The helical surface of this histidine kinase from Gammaproteobacteria poses a mixed chemical problem. Aliphatic side chains and tyrosines lie among charged and hydroxyl-bearing residues, so a binder has to cover the greasy parts without stripping water from polar groups that it cannot then pair. The binder here is a nanobody (VHH).

Target sequence: MNQPLPQRPENTDGPAVVDSPLTDAECQARKAEFLAMLSHELRTPLSVIKLYVEAIQDGMYDNQDLAFARLDAKFQEFEHLMDELLQRGKE

Starting nanobody: QVQLQESGGGLVQAGGSLRLSCAASGSGISIVTMDWDRQAPGKQRELVATIIGDRYIQYADSVKGRFTISRDNAKNTVYLQMNSLKPEDTAVYYCNAEIEDSSGGLDDYWGQGTQVTVSS

Modelled complex:
Amino acid sequence: MNQPLPQRPENTDGPAVVDSPLTDAECQARKAEFLAMLSHELRTPLSVIKLYVEAIQDGMYDNQDLAFARLDAKFQEFEHLMDELLQRGKE
Amino acid sequence: QVQLQESGGGLVQAGGSLRLSCAASGSGISIVTMDWDRQAPGKQRELVATIIGDRYIQYADSVKGRFTISRDNAKNTVYLQMNSLKPEDTAVYYCNAEIEDSSGGLDDYWGQGTQVTVSS
């Protein structure tokens, strides 16, 4: 087993040789790229959730029920994005 | 009724700057949260910047250090200053806002989008 490469994986949609399987190095590079993409795509929405928590803690919202409803909506958006990204990894 | 209107888009050379505006019309309202999103052709819509209240700000990593979100409460307007623009910043930019009315109710509003094109 080759160690994962810290390289951007290459898509192999060149000439149509149907039975040209990926090498072990290419497979590990694709896994590493998928994990990097997942981390990158989830970082920003998670930072927004943290921002909402800070705003609520500092008393920016007069109505706590509305504040937590907004926070819950942001968590639901994050969960949907995570599910979508993980579904892409199964393809 | 409350409406959001984006403006300030256009064609600019790489390295240039643009300032986008998102203005909320209506009396007795205040913007609580403003998001700037963008969508390039054939790509998914992505968050660019968020401001909550006057000081809770977050940017996408791809624009940190180049874009600045700010607001003018007297005009109910939020701005996105975009500096050091790159061709990859080419997209339709949308604003989405949580707006509080005079009774304390919060609702979400969306703009129609403004085109930003950065030529190389």

Numbering runs sequentially along each chain and follows no antibody scheme. Every structure and binding change below is a computational prediction, not an observation. Each candidate is built on the running best, initially the starting nanobody, which cannot be placed on the target with any confidence.

## Candidate 1: L106N

This swap replaces a CDR3 leucine, whose contacts are unknown, with a polar amide of similar size. In the event of L106N, predicted affinity will probably stay put. The placement remains uncertain, so the tie says little about this position, and the starting design stays.

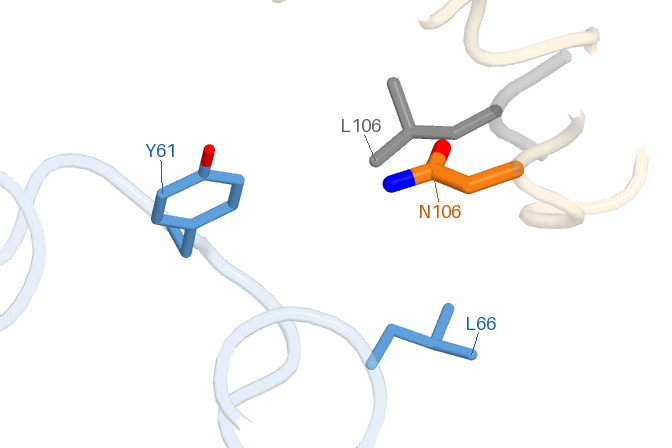
L106N near target Y61 and L66, with the old side chain in gray, the new one in orange and target residues in blue. Throughout, dashed lines are the polar contacts of just the one model drawn; the text goes by what most predictions agree on, which may be fewer bonds.

## Candidate 2: I57A and D108E

I57A trims a CDR2 side chain, while D108E lengthens a CDR3 acid by one carbon. Neither original residue has dependable contacts. Against the running best, this variant loses on predicted affinity. It has no reliable binding geometry to explain why, and both swaps are dropped.

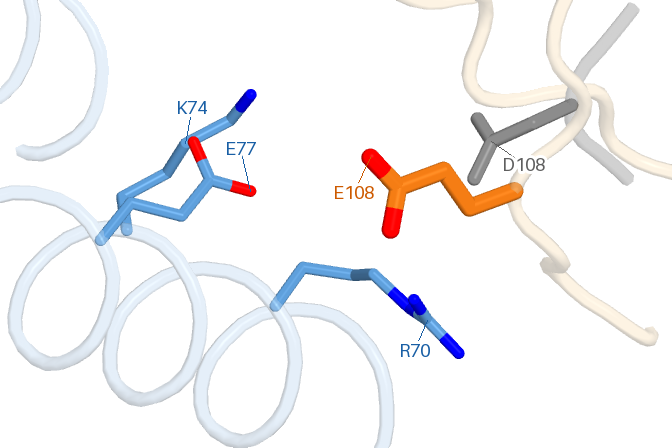
D108E with target R70, K74 and E77.

## Candidate 3: I52F

A branched CDR2 residue, with no established partners, becomes an aromatic one. The likely effect of I52F is that modelled binding gets weaker. The ring may be too bulky, but with the complex still unresolved that is only a guess. Isoleucine stays.

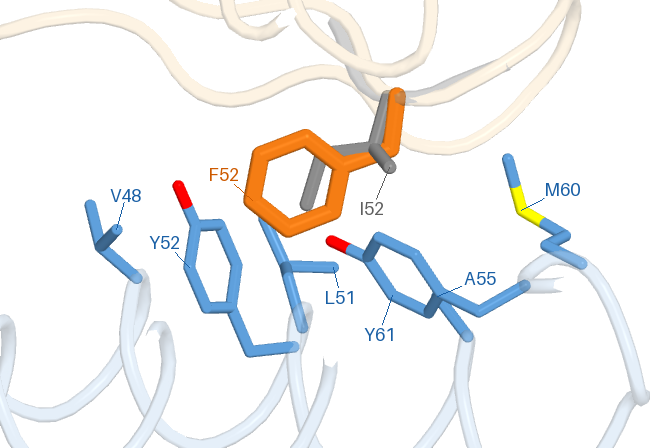
I52F with target V48, L51, Y52, A55, M60 and Y61.

## Candidate 4: Y56V and G104N

Y56V removes a ring and a hydroxyl from CDR2, and G104N gives a CDR3 glycine a side chain. Their earlier contacts are again unknown. With these swaps, computed binding comes out weaker than for the running best. No trustworthy structure emerges to separate their effects, and neither is kept.

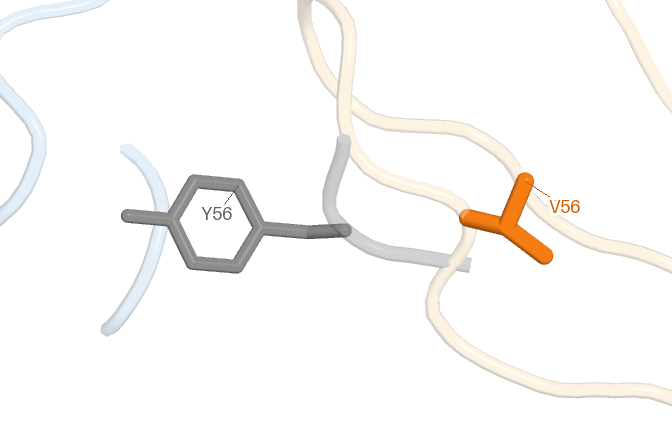
Y56V, with the old binder laid onto the new pose and no target residue close enough to draw.

## Candidate 5: D35N and G53F

D35N neutralizes a CDR1 acid, and G53F puts a phenyl ring where CDR2 has no side chain. Neither old residue can be assigned a partner. In the event of both swaps, predicted affinity will probably increase by a large margin.

The nanobody now has a credible position on the target. Its F53 lies against target A55, M60 and Y61, where a helix runs into a loop, while its N35 only grazes target K74. Burying a ring on that hydrophobic patch plausibly anchors the complex, although removing the charge may also help, and the two effects are not separated. Both swaps enter the running best.

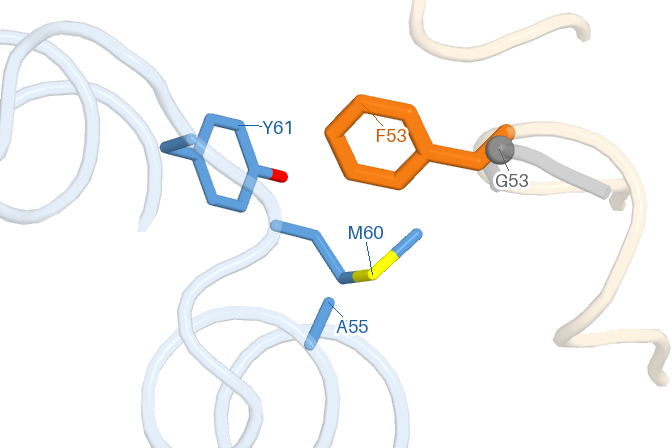
G53F with target A55, M60 and Y61.

## Candidate 6: F53M and G104W

F53M trades the ring on target A55, M60 and Y61 for a flexible thioether chain. G104W adds a bulky indole where CDR3 just brushes target L66. Against the running best, this variant loses heavily on predicted affinity.

The defined binding geometry disappears. Methionine may cover the patch less well than a flat ring, or tryptophan may crowd a loop that needs glycine's flexibility. Both swaps are discarded.

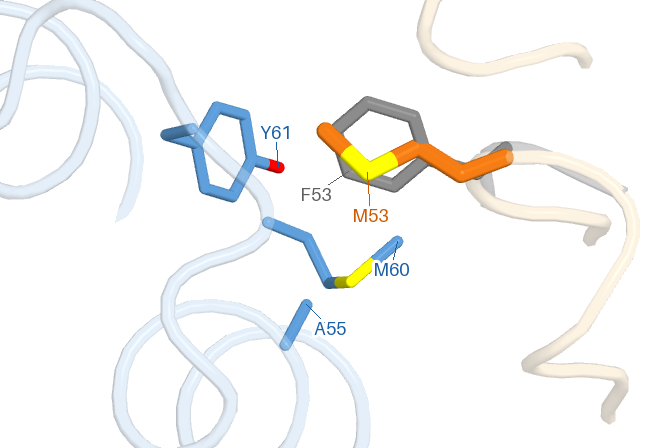
F53M with target A55, M60 and Y61.

## Candidate 7: Y56M and Y59W

Two CDR2 tyrosines change. Binder Y56 rests against target L51, E54, A55 and M60 and hydrogen-bonds to target D58, whereas binder Y59 hardly reaches target T44. The likely effect of Y56M with Y59W is that modelled binding gets much weaker.

The variant cannot be placed reliably and is dropped. Losing Y56 is the more obvious suspect, since methionine reproduces neither its ring nor its hydroxyl, but the larger residue at 59 could contribute.

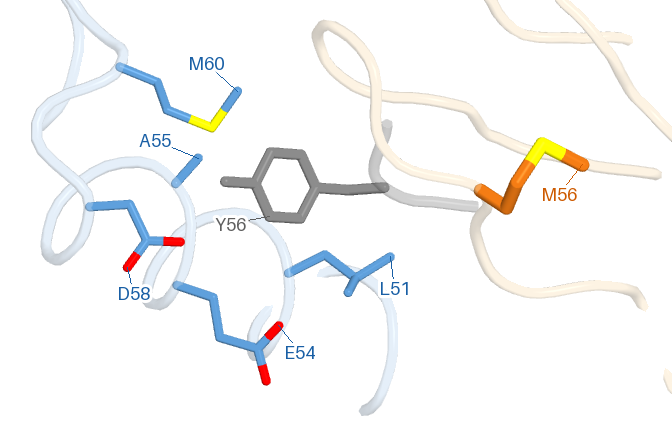
Y56M with target L51, E54, A55, D58 and M60.

## Candidate 8: Y56I and L106M

The same well-connected tyrosine becomes isoleucine, and CDR3 L106, which leans on target L66 and R70, becomes methionine. With this pair, computed binding comes out far weaker than for the running best.

Again no dependable complex forms, and neither swap is kept. Both nonaromatic replacements on this running best suggest that position 56 needs more than hydrophobicity, although each comes with a second swap.

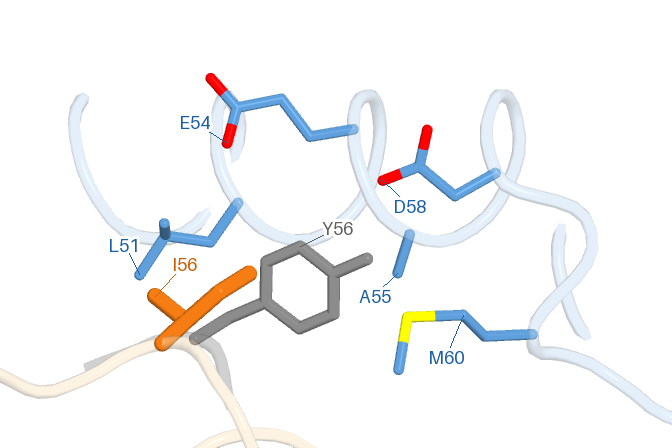
Y56I with target L51, E54, A55, D58 and M60.

## Candidate 9: Q58Y

Binder Q58 in CDR2 sits against target S47 and V48 and here becomes tyrosine. In the event of Q58Y, predicted affinity will probably increase.

The tyrosine keeps both neighbors and adds packing and a hydrogen bond with target T44. Elsewhere, binder T50 leaves target V48, and binder D61 loses its salt bridge to target R43. A ring that covers the helix while offering a polar tip apparently outweighs those losses. As a lone swap, Q58Y earns the credit and joins the running best.

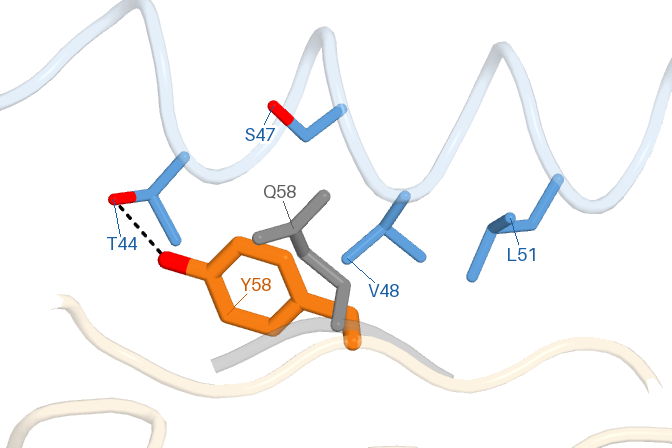
Q58Y with target T44, S47, V48 and L51.

## Candidate 10: T33V and F53G

T33V replaces a hydroxyl with a methyl in CDR1, at a position that skims target Y52. F53G removes the ring from target A55, M60 and Y61. Against the running best, this variant loses badly on predicted affinity.

Binder V33 now presses against target Y52, but G53 retains only a faint contact with target M60. Binder I52 reaches target A55, and binder E98 and E100 gain hydrogen bonds to target Y61 and the D62 backbone, respectively. Binder Q44 loses one to target R88. The additions seemingly cannot repay the loss of the buried ring, though T33V may share the blame. Neither swap survives.

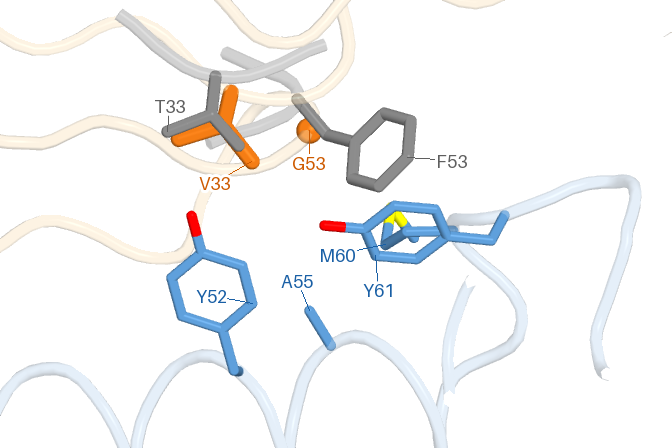
F53G and T33V with target Y52, A55, M60 and Y61.

## Candidate 11: E100H and D108P

Two CDR3 acids are replaced. E100 has no lasting target contact, while D108 forms a salt bridge with target R70. The likely effect of E100H with D108P is that modelled binding gets stronger.

Binder P108 nestles against target R70, H100 lightly brushes target L66, and binder L106 gains contact with target Y61. Proline may stiffen the loop in a useful shape, and exposed salt bridges are often worth little because water competes for both charges. Either swap could be responsible, and both are carried forward.

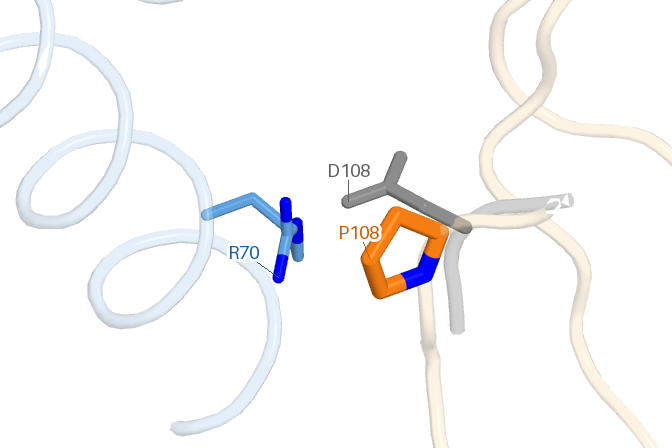
D108P with target R70.

## Candidate 12: F53G and Y58Q

Both CDR2 positions revert to their starting residues, taking one ring off target A55, M60 and Y61 and another off target T44, S47 and V48. With these reversions, computed binding comes out weaker than for the running best.

Binder G53 scarcely meets target M60, and Q58 keeps target S47 and V48 but not T44. Binder L47 and T50 pick up target V48, and the bridge from binder D61 to target R43 returns. These contacts appear to be incomplete compensation, so both rings stay.

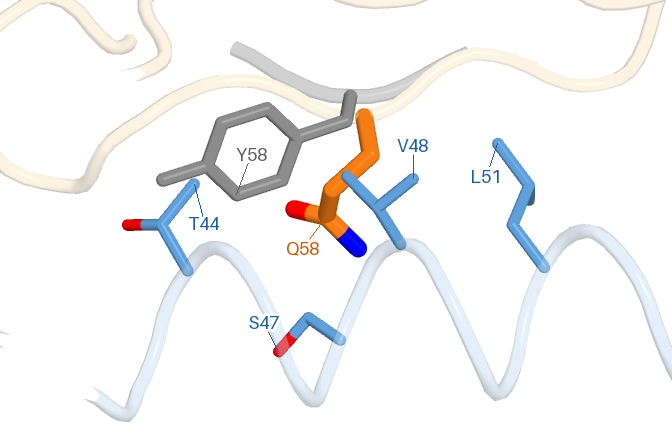
Y58Q with target T44, S47, V48 and L51.

## Candidate 13: F53Y and Y58R

F53Y adds a hydroxyl to the ring on target A55, M60 and Y61. Y58R puts a flexible cation in place of the tyrosine hydrogen-bonded to target T44. In the event of both swaps, predicted affinity will probably decrease.

Binder Y53 keeps target M60 and Y61 and hydrogen-bonds to the M60 backbone, but leaves A55. Binder R58 hydrogen-bonds to target S47 and lies along S47, V48 and L51, giving up T44. Binder L47 and T50 also gain target V48. The new hydrogen bonds may not cover the cost of desolvation and shifted packing, and the pair is dropped.

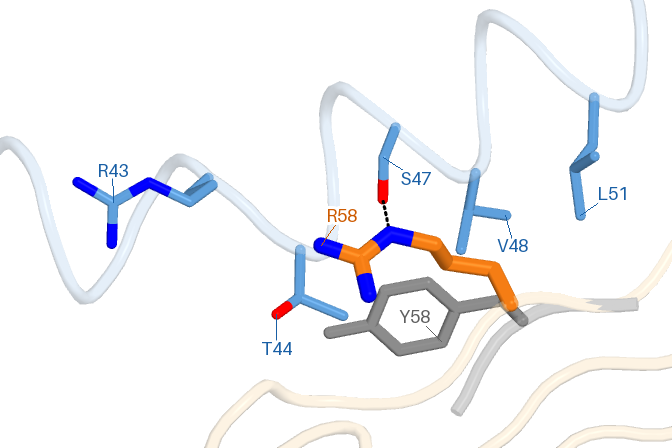
Y58R with target R43, T44, S47, V48 and L51.

## Candidate 14: E98A

Binder E98 in CDR3 lies against target Y52 and R70, hydrogen-bonding to the first and forming a salt bridge with the second. Against the running best, the E98A variant loses by a wide margin on predicted affinity.

The nanobody no longer has a convincing placement. This single swap shows that the glutamate matters in the model, probably because one carboxylate ties together two target side chains and helps position CDR3. E98 stays.

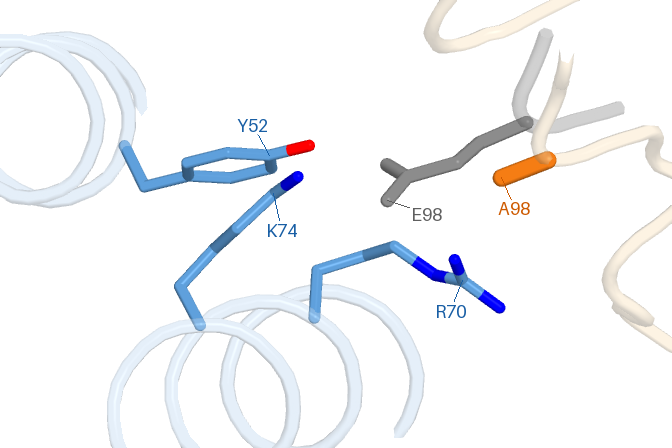
E98A with target Y52, R70 and K74.

## Candidate 15: F53I and P108N

F53I offers target A55, M60 and Y61 a branched aliphatic group instead of a ring, and P108N replaces the proline resting on target R70. The likely effect is that modelled binding gets much weaker.

Binder I53 holds target M60 and Y61 but misses A55, and N108 finds no steady partner. Binder L106 loses target Y61, and E98 loses its packing with target Y52. A new hydrogen bond from binder T33 to target Y52 and a salt bridge from E98 to target K74 do not rescue the design. Looser packing in both loops is a reasonable explanation, and neither swap is kept.

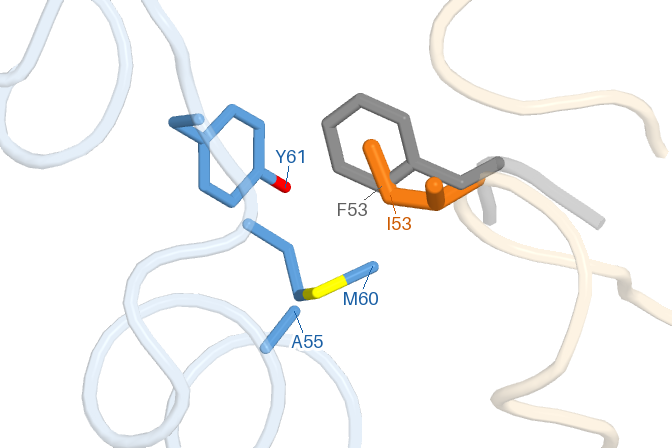
F53I with target A55, M60 and Y61.

## Candidate 16: R55P and Y58I

In CDR2, R55P replaces an arginine that forms a salt bridge with target D58, and Y58I replaces the tyrosine on target T44, S47 and V48. With these swaps, computed binding comes out weaker than for the running best.

Binder P55 makes no persistent contact, I58 settles on target S47 and L51, and F53 slips off target A55, although binder D61 regains target R43. The lost polar pairs could explain the result, as could proline distorting CDR2. Both swaps are dropped.

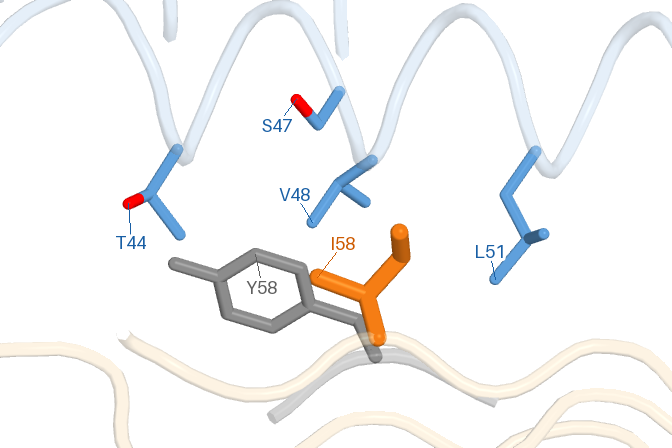
Y58I with target T44, S47, V48 and L51.

## What the predictions favor

The overall best is candidate 11, carrying D35N, G53F, Q58Y, E100H and D108P. It is predicted to bind far more strongly than the start, through a confidently modelled interface.

Final sequence: QVQLQESGGGLVQAGGSLRLSCAASGSGISIVTMNWDRQAPGKQRELVATIIFDRYIYYADSVKGRFTISRDNAKNTVYLQMNSLKPEDTAVYYCNAEIHDSSGGLDPYWGQGTQVTVSS

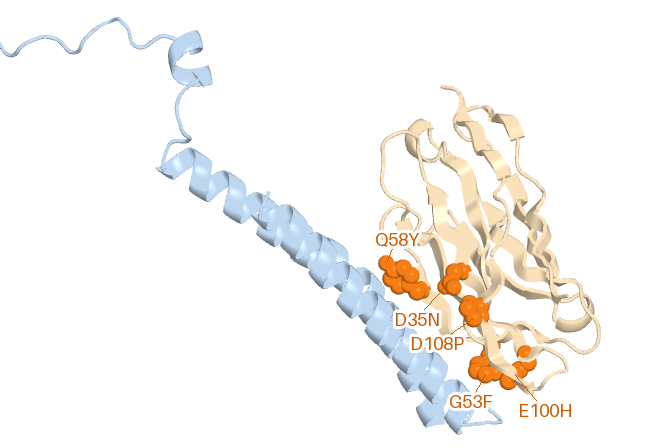
The whole final complex, with the target in pale blue, the binder in pale orange and side chains that differ from the start as orange spheres.

The predictions favor three aromatic residues in CDR2. Phenylalanine at 53 covers target A55, M60 and Y61. Tyrosine at 56 spans target L51, E54, A55 and M60 while hydrogen-bonding to target D58, and tyrosine at 58 covers target T44, S47 and V48 with a hydrogen bond to T44. Around them, binder I52 meets target L51 and Y52, R55 pairs with target D58, CDR1 V32 touches target Y61, and framework L47 touches target T44.

In CDR3, they favor glutamate at 98 to engage target Y52 and R70, supported by nonpolar packing from leucine at 106 and proline at 108. The evidence is cleanest for binder Y58 and E98, each tested alone, while the case for F53 rests on a consistent pattern across paired swaps.

The predictions argue against removing that carboxylate or trading the CDR2 rings for small, flexible or aliphatic side chains. They also discourage chasing extra polar contacts at the expense of packing, since several candidates gain hydrogen bonds or salt bridges and still lose predicted affinity.